# Fitting a minibinder to a DUF1737 protein

Our target is a DUF1737 domain-containing protein from Gibbsiella quercinecans, or possibly one domain of it.

The target sequence: MKAYRYITGPDDAEFCQRITKLLNNGWEIAGPATLTFDTERKRVICGQPITKEISSLEYTDDVDLNAI

We start from this helical, 85-residue minibinder: SNSESEAEMARIIRATKELGDSSLERQIQALRKKGIDVDDPEFRRLMQEFEQAEAEARSEEELIRMIAAHNRVAAFLSRKLAEHQ

A model of the two together, with the target as the first chain:
Amino acid sequence: MKAYRYITGPDDAEFCQRITKLLNNGWEIAGPATLTFDTERKRVICGQPITKEISSLEYTDDVDLNAI
Amino acid sequence: SNSESEAEMARIIRATKELGDSSLERQIQALRKKGIDVDDPEFRRLMQEFEQAEAEARSEEELIRMIAAHNRVAAFLSRKLAEHQ
């Protein structure tokens, strides 16, 4: 199974730490980050697409993509 | 105050430039490792527009324009990857 996640958060160290942990757990960058400016909060929000290949698993609606 | 608000906007803009440049460069390198040539007139135009928007960005409105230009480059790179696969 190739799993997909789109991880979002403000541009800060905590967001970078989340991405780093996922990369160390077999996830790969699946494209460039996209940016949005939150005009109400006056901050930039990043979205980072990532993928992971899990050859021994087939997708069902019961798969928890946050747990793999 | 106005000077504190101007300093905060400048900090946001500087951080956004650093994030955007790093993200695009990382993706360009990843495509090149896959043997995908991204260098064509469309890519050069989009990068020029992004670089111009970066040079002009000093206000919230200009930050929004820089973000839009960044996202157009990102969309181009995503299309190149999709066409290769």

The target's site centres on strands bearing L35, F37, K42, V44 and C46. Around them lie a loop holding D11, another running through I29, P32 and A33, and a helix carrying C16, I19, T20 and L23. The binder faces it with its first and third helices.

Structures and outcomes here are all computational: a prediction, not an assay, decides each verdict. Every trial makes substitutions in the binder and is compared with the best design so far, the parent.

## 1. Q27R, E60Q and L63G

With Q27R, E60Q and L63G, we likely have a poorer binder than the parent. Originally, Q27 lies against target G31 and P32, while E60 and L63 rest on target F37, and E60 forms a salt bridge with target K42. Glutamine lacks the charge for that bridge, and glycine removes a side chain while loosening the helix. Either could matter, but the variant cannot be placed reliably on the target.

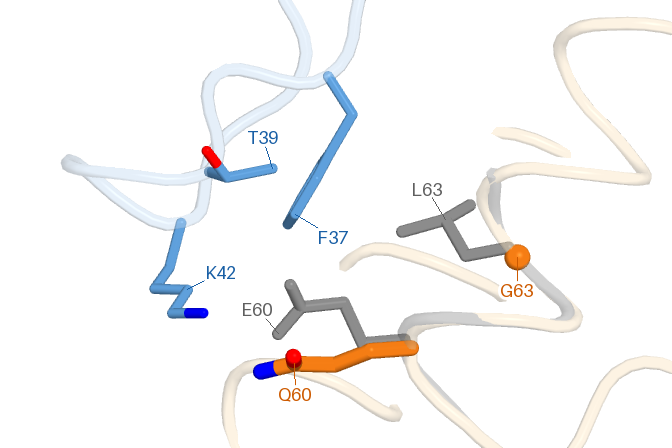
E60Q and L63G near target F37, T39 and K42, overlaid on the parent's pose, with old side chains gray, new ones orange and target residues blue. Throughout, dashed lines are the polar contacts of just the one model drawn; the text counts only contacts that most of the models share.

## 2. L24M and A74F

The L24M, A74F variant is predicted to bind less strongly than the parent. Both original residues face target P32: L24 grazes it and A74 sits against it. Phenylalanine may be too large for alanine's space, though no dependable complex emerges to confirm that.

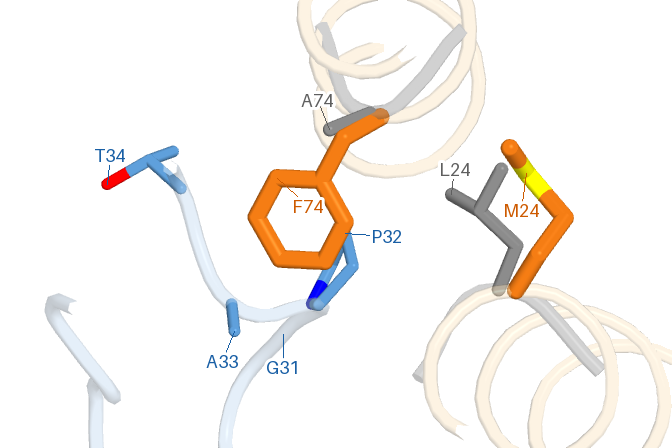
A74F and L24M overlaid on the parent's pose, near target G31, P32, A33 and T34.

## 3. E60D, H70R and L77A

The set E60D, H70R and L77A underperforms the parent in the prediction. Aspartate keeps the charge of E60 but has less reach toward target K42. Arginine replaces a ring that rests on target L35, and alanine shortens a residue that brushes P32. The new arrangement is uncertain, so these remain suspects.

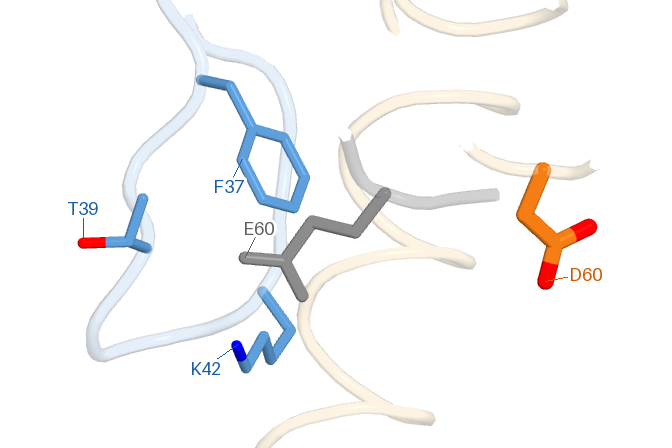
E60D overlaid on the parent's pose, beside target F37, T39 and K42.

## 4. Q27L, I67L and N71W

With Q27L, I67L and N71W, the binder's modelled hold is weaker. Look at what the parent does: Q27 meets target G31 and P32, I67 spans L35, T36 and F37, and N71 hydrogen-bonds to the backbone of L35. Leucine changes the shape at 67, and tryptophan puts a bulky ring in place of a small amide. Both could disturb the fit along the strand, although we get no trustworthy pose.

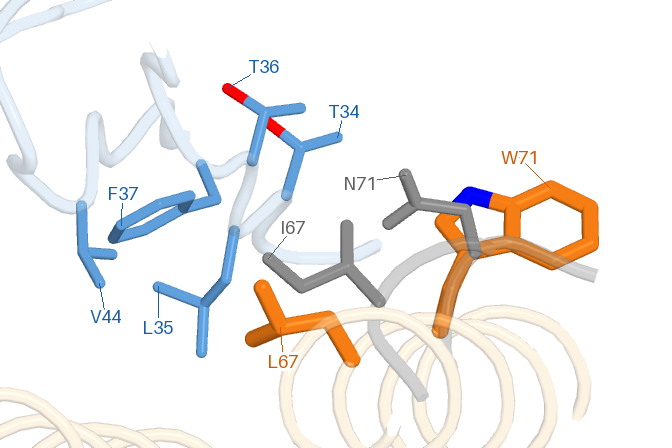
I67L and N71W with target T34, L35, T36, F37 and V44.

## 5. E60D and N71V

Following E60D and N71V, we expect the binder to bind less tightly. Valine's side chain cannot make asparagine's hydrogen bond to the target L35 backbone, and aspartate again shortens the partner of K42. Two polar anchors are altered at once, and the binder finds no clear position.

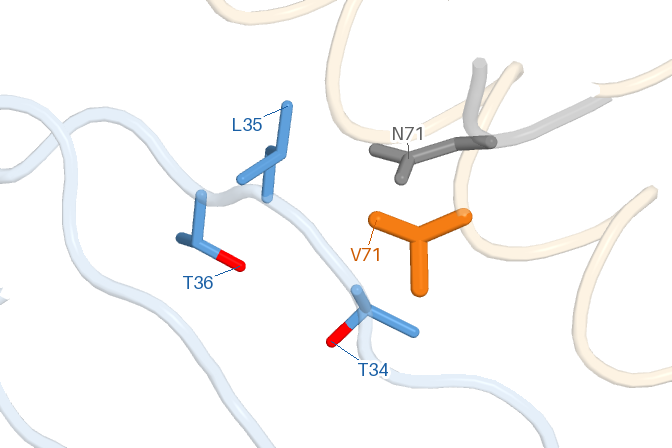
N71V beside target T34, L35 and T36.

## 6. I12W and N71L

Together, I12W and N71L reduce predicted binding. I12 only skims target K42 and V44, and tryptophan demands much more room. Leucine is near asparagine in size but cannot hydrogen-bond to the L35 backbone, which hints that size alone is insufficient at 71. The complex is too uncertain to separate the two effects.

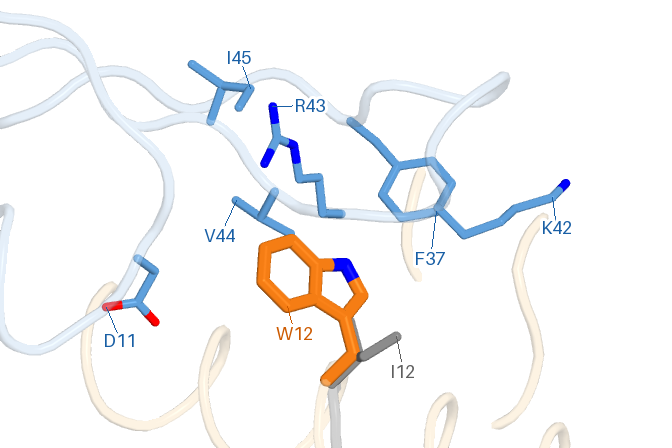
I12W overlaid on the parent's pose, near target D11, F37, K42 and V44.

## 7. L24V and N71D

L24V with N71D likely gives a poorer binder. Valine trims a marginal contact with target P32. Aspartate keeps asparagine's shape but loses its hydrogen-bond donor, so if N71 donates to the L35 backbone carbonyl, aspartate would be a poor stand-in. That is inference, since the placement is again unresolved.

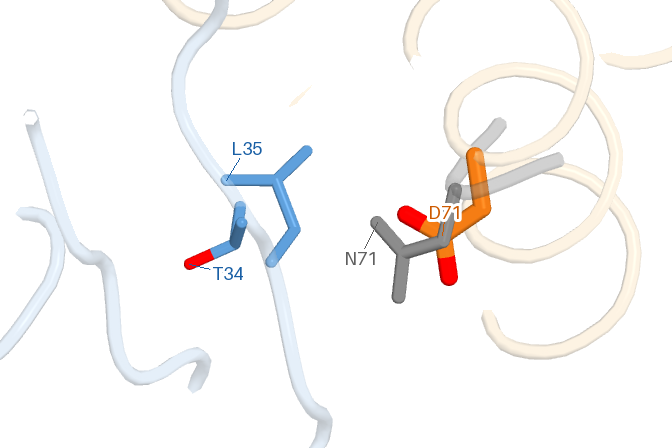
N71D beside target T34 and L35.

## 8. I12V and E60D

The I12V, E60D variant is computed to bind less strongly, and it too has no reliable pose. Each substitution removes just one carbon. Because I12 hardly meets the target, suspicion falls on position 60, where glutamate's length may be needed to lie across target F37 and reach K42. We still have the starting design as parent.

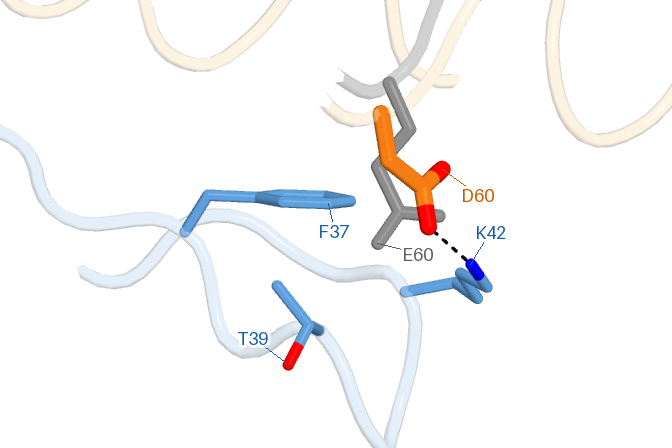
E60D with target F37, T39 and K42.

## 9. L19T and R26H

The pair L19T and R26H outperforms the parent by a wide predicted margin. L19 lies against target D11, L35 and C46. Threonine gives up the latter two contacts but hydrogen-bonds to D11, and a hydroxyl plausibly suits that acidic neighbour better than a hydrocarbon does. Meanwhile, H26 settles against target I29, where R26 has no lasting contact. We carry both substitutions forward.

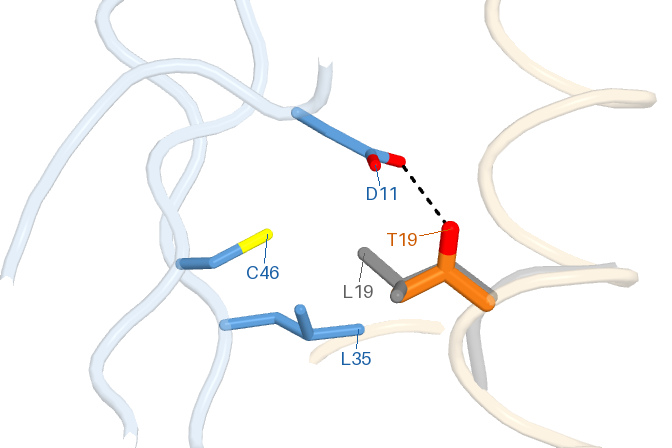
L19T with target D11, L35 and C46.

## 10. H26R and Q27E

With H26R and Q27E, the modelled hold is essentially unchanged. Arginine now touches target I29 as histidine does, and glutamate keeps glutamine's contacts with G31 and P32. Restoring arginine at no apparent cost suggests that L19T supplies much of the previous gain, though Q27E makes this an imperfect test. The parent stays.

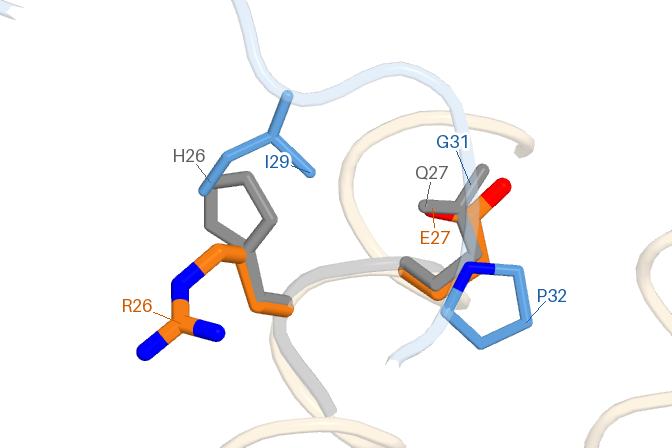
Q27E and H26R with target I29, G31 and P32.

## 11. S23N and I64Y

After S23N and I64Y, the binder is expected to bind less tightly. S23 hydrogen-bonds to the backbone of target A33, whereas asparagine merely rests against that residue, and binder H26 loses I29. Tyrosine keeps isoleucine's contact with F37. The larger residue at 23 may nudge the first helix away, but tyrosine's bulk could also contribute.

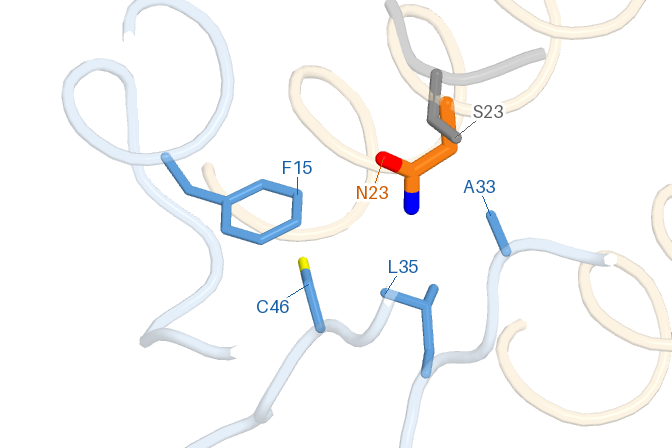
S23N with target F15, A33, L35 and C46, the parent overlaid on the new pose.

## 12. H26N and E60V

H26N and E60V sharply reduce predicted binding, leaving no credible pose. Asparagine offers less surface to target I29 than histidine, and valine cannot form the salt bridge with K42. Given the other results at position 60, I suspect valine, but it is not tested alone.

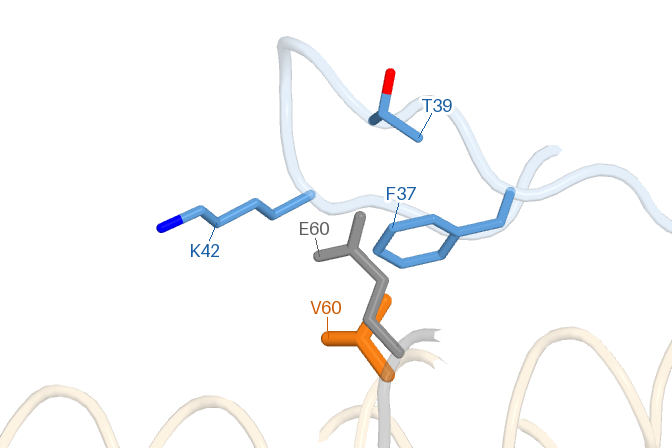
E60V beside target F37, T39 and K42.

## 13. S23I, N71S and L81S

S23I, N71S and L81S likely make a poorer binder. Isoleucine touches target A33 and L35 without serine's hydrogen bond. S71 only brushes L35, losing the backbone bond, and S81 gives up a faint contact with target A30. Binder H26, Q27 and A74 also lose contacts with I29, G31 and P32, respectively, as though the binder is easing off that loop.

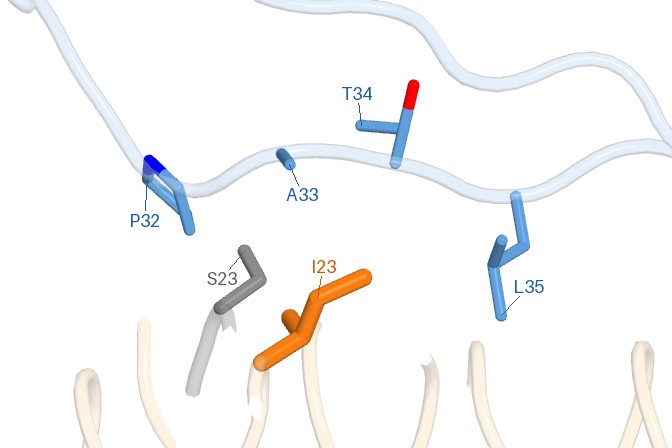
S23I with target P32, A33, T34 and L35.

## 14. I12R and I67H

The I12R, I67H variant is predicted to bind far less strongly. In this parent, I67 nestles among target L35, T36, F37 and V44, a largely hydrophobic patch that should suit polar histidine poorly. Arginine at 12 also brings positive charge near target K42. Both explanations are tentative, because the binder cannot be positioned with confidence.

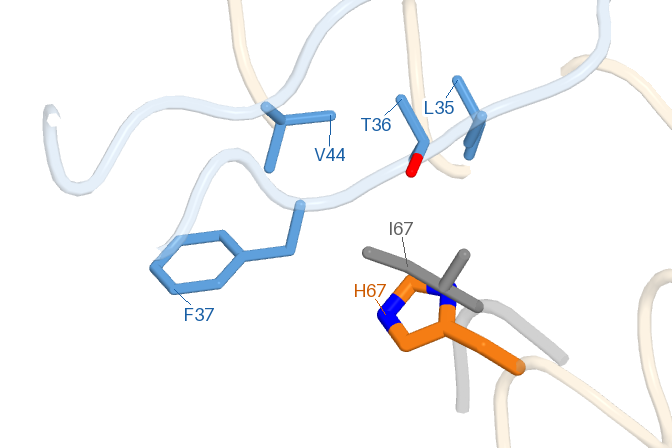
I67H overlaid on the parent's pose, among target L35, T36, F37 and V44.

## 15. S23Q and Q27E

The pair S23Q and Q27E falls far short of the parent in the prediction. Glutamine contacts target A33 without the backbone hydrogen bond, and binder H26 again loses I29. E27 keeps its contacts with G31 and P32. Since Q27E appears tolerated in trial 10, albeit alongside H26R, the long side chain at 23 is the likelier cause.

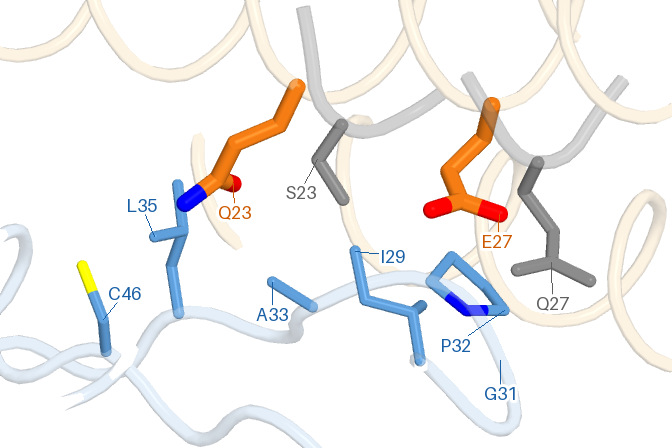
Q27E and S23Q with target I29, G31, P32, A33 and L35.

## 16. S23T, Q48R and S78A

With S23T, Q48R and S78A, the modelled hold is stronger. A78 sits against target G31 and P32, where serine only grazes P32; a methyl group plausibly suits that proline. Binder position 48, on the second helix, has no stable target contact before or after.

Near target D11, things rearrange. Binder T16 leaves V44 and hydrogen-bonds to D11 through both backbone and side chain, while T19 switches its bond to the D11 backbone.

Notice that T23 rests on target A33 without serine's hydrogen bond, and H26 loses I29. Those same losses occur in trials 11, 13 and 15, so they cannot alone explain the setbacks there. Size at 23 is a more consistent explanation. We carry all three substitutions forward, with the credit undivided.

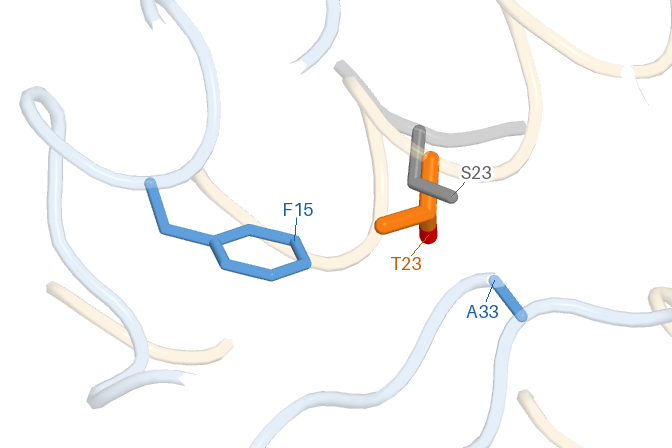
S23T with target F15 and A33, the parent overlaid on the new pose.

## 17. G20A and S22G

Following G20A and S22G, the binder is predicted to bind more tightly. Alanine, like glycine, only skims target L35, but it generally stabilizes a helix. Glycine at 22 gives up most of serine's contact with target C16, and binder H26 now meets C16. Removing the side chain may let the helices approach each other, though neither substitution is isolated. We keep both.

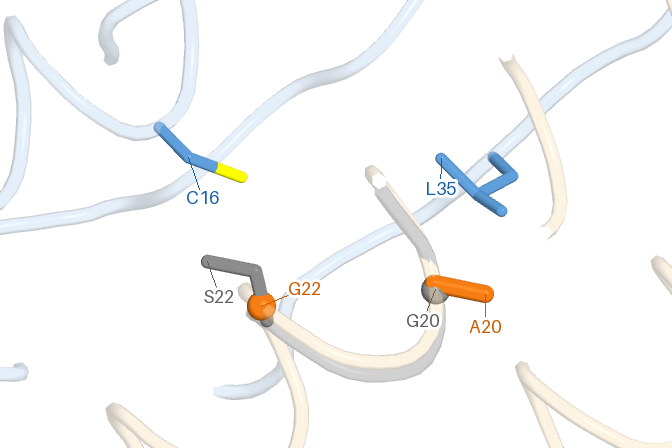
S22G and G20A with target C16 and L35.

## What this target wants

That last variant is our best design, predicted to bind far better than the start and with a confidently modelled interface. It carries L19T, G20A, S22G, S23T, R26H, Q48R and S78A.

Its sequence: SNSESEAEMARIIRATKETADGTLEHQIQALRKKGIDVDDPEFRRLMREFEQAEAEARSEEELIRMIAAHNRVAAFLARKLAEHQ

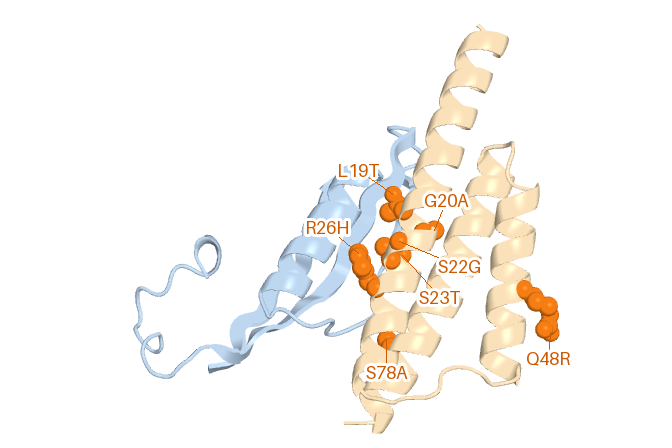
The final complex, with the target pale blue, the binder pale orange and side chains that differ from the start as orange spheres.

On the binder's third helix, the predictions favor keeping the original anchors. These are a long acidic residue at 60 for target K42, hydrophobic L63, I64 and I67 around F37, H70 against L35, and asparagine at 71 for the L35 backbone. Every variant altering 60, 67 or 71 fares worse, though always with other substitutions present. Alanine at 78 appears to suit target G31 and P32.

On the first helix, they favor small polar residues near target D11: in the final model, T16 hydrogen-bonds to it and T19 rests against it. Positions 20, 22 and 23 are best kept compact. Binder H26 ends up against target C16, I19 and L23 and hydrogen-bonded to T20, while Q27 bonds to the A33 backbone.

The predictions argue against side chains larger than threonine at 23, a shorter or uncharged residue at 60, a polar one at 67, and the loss of the amide at 71. More tentatively, they discourage bulk at 12 and 74.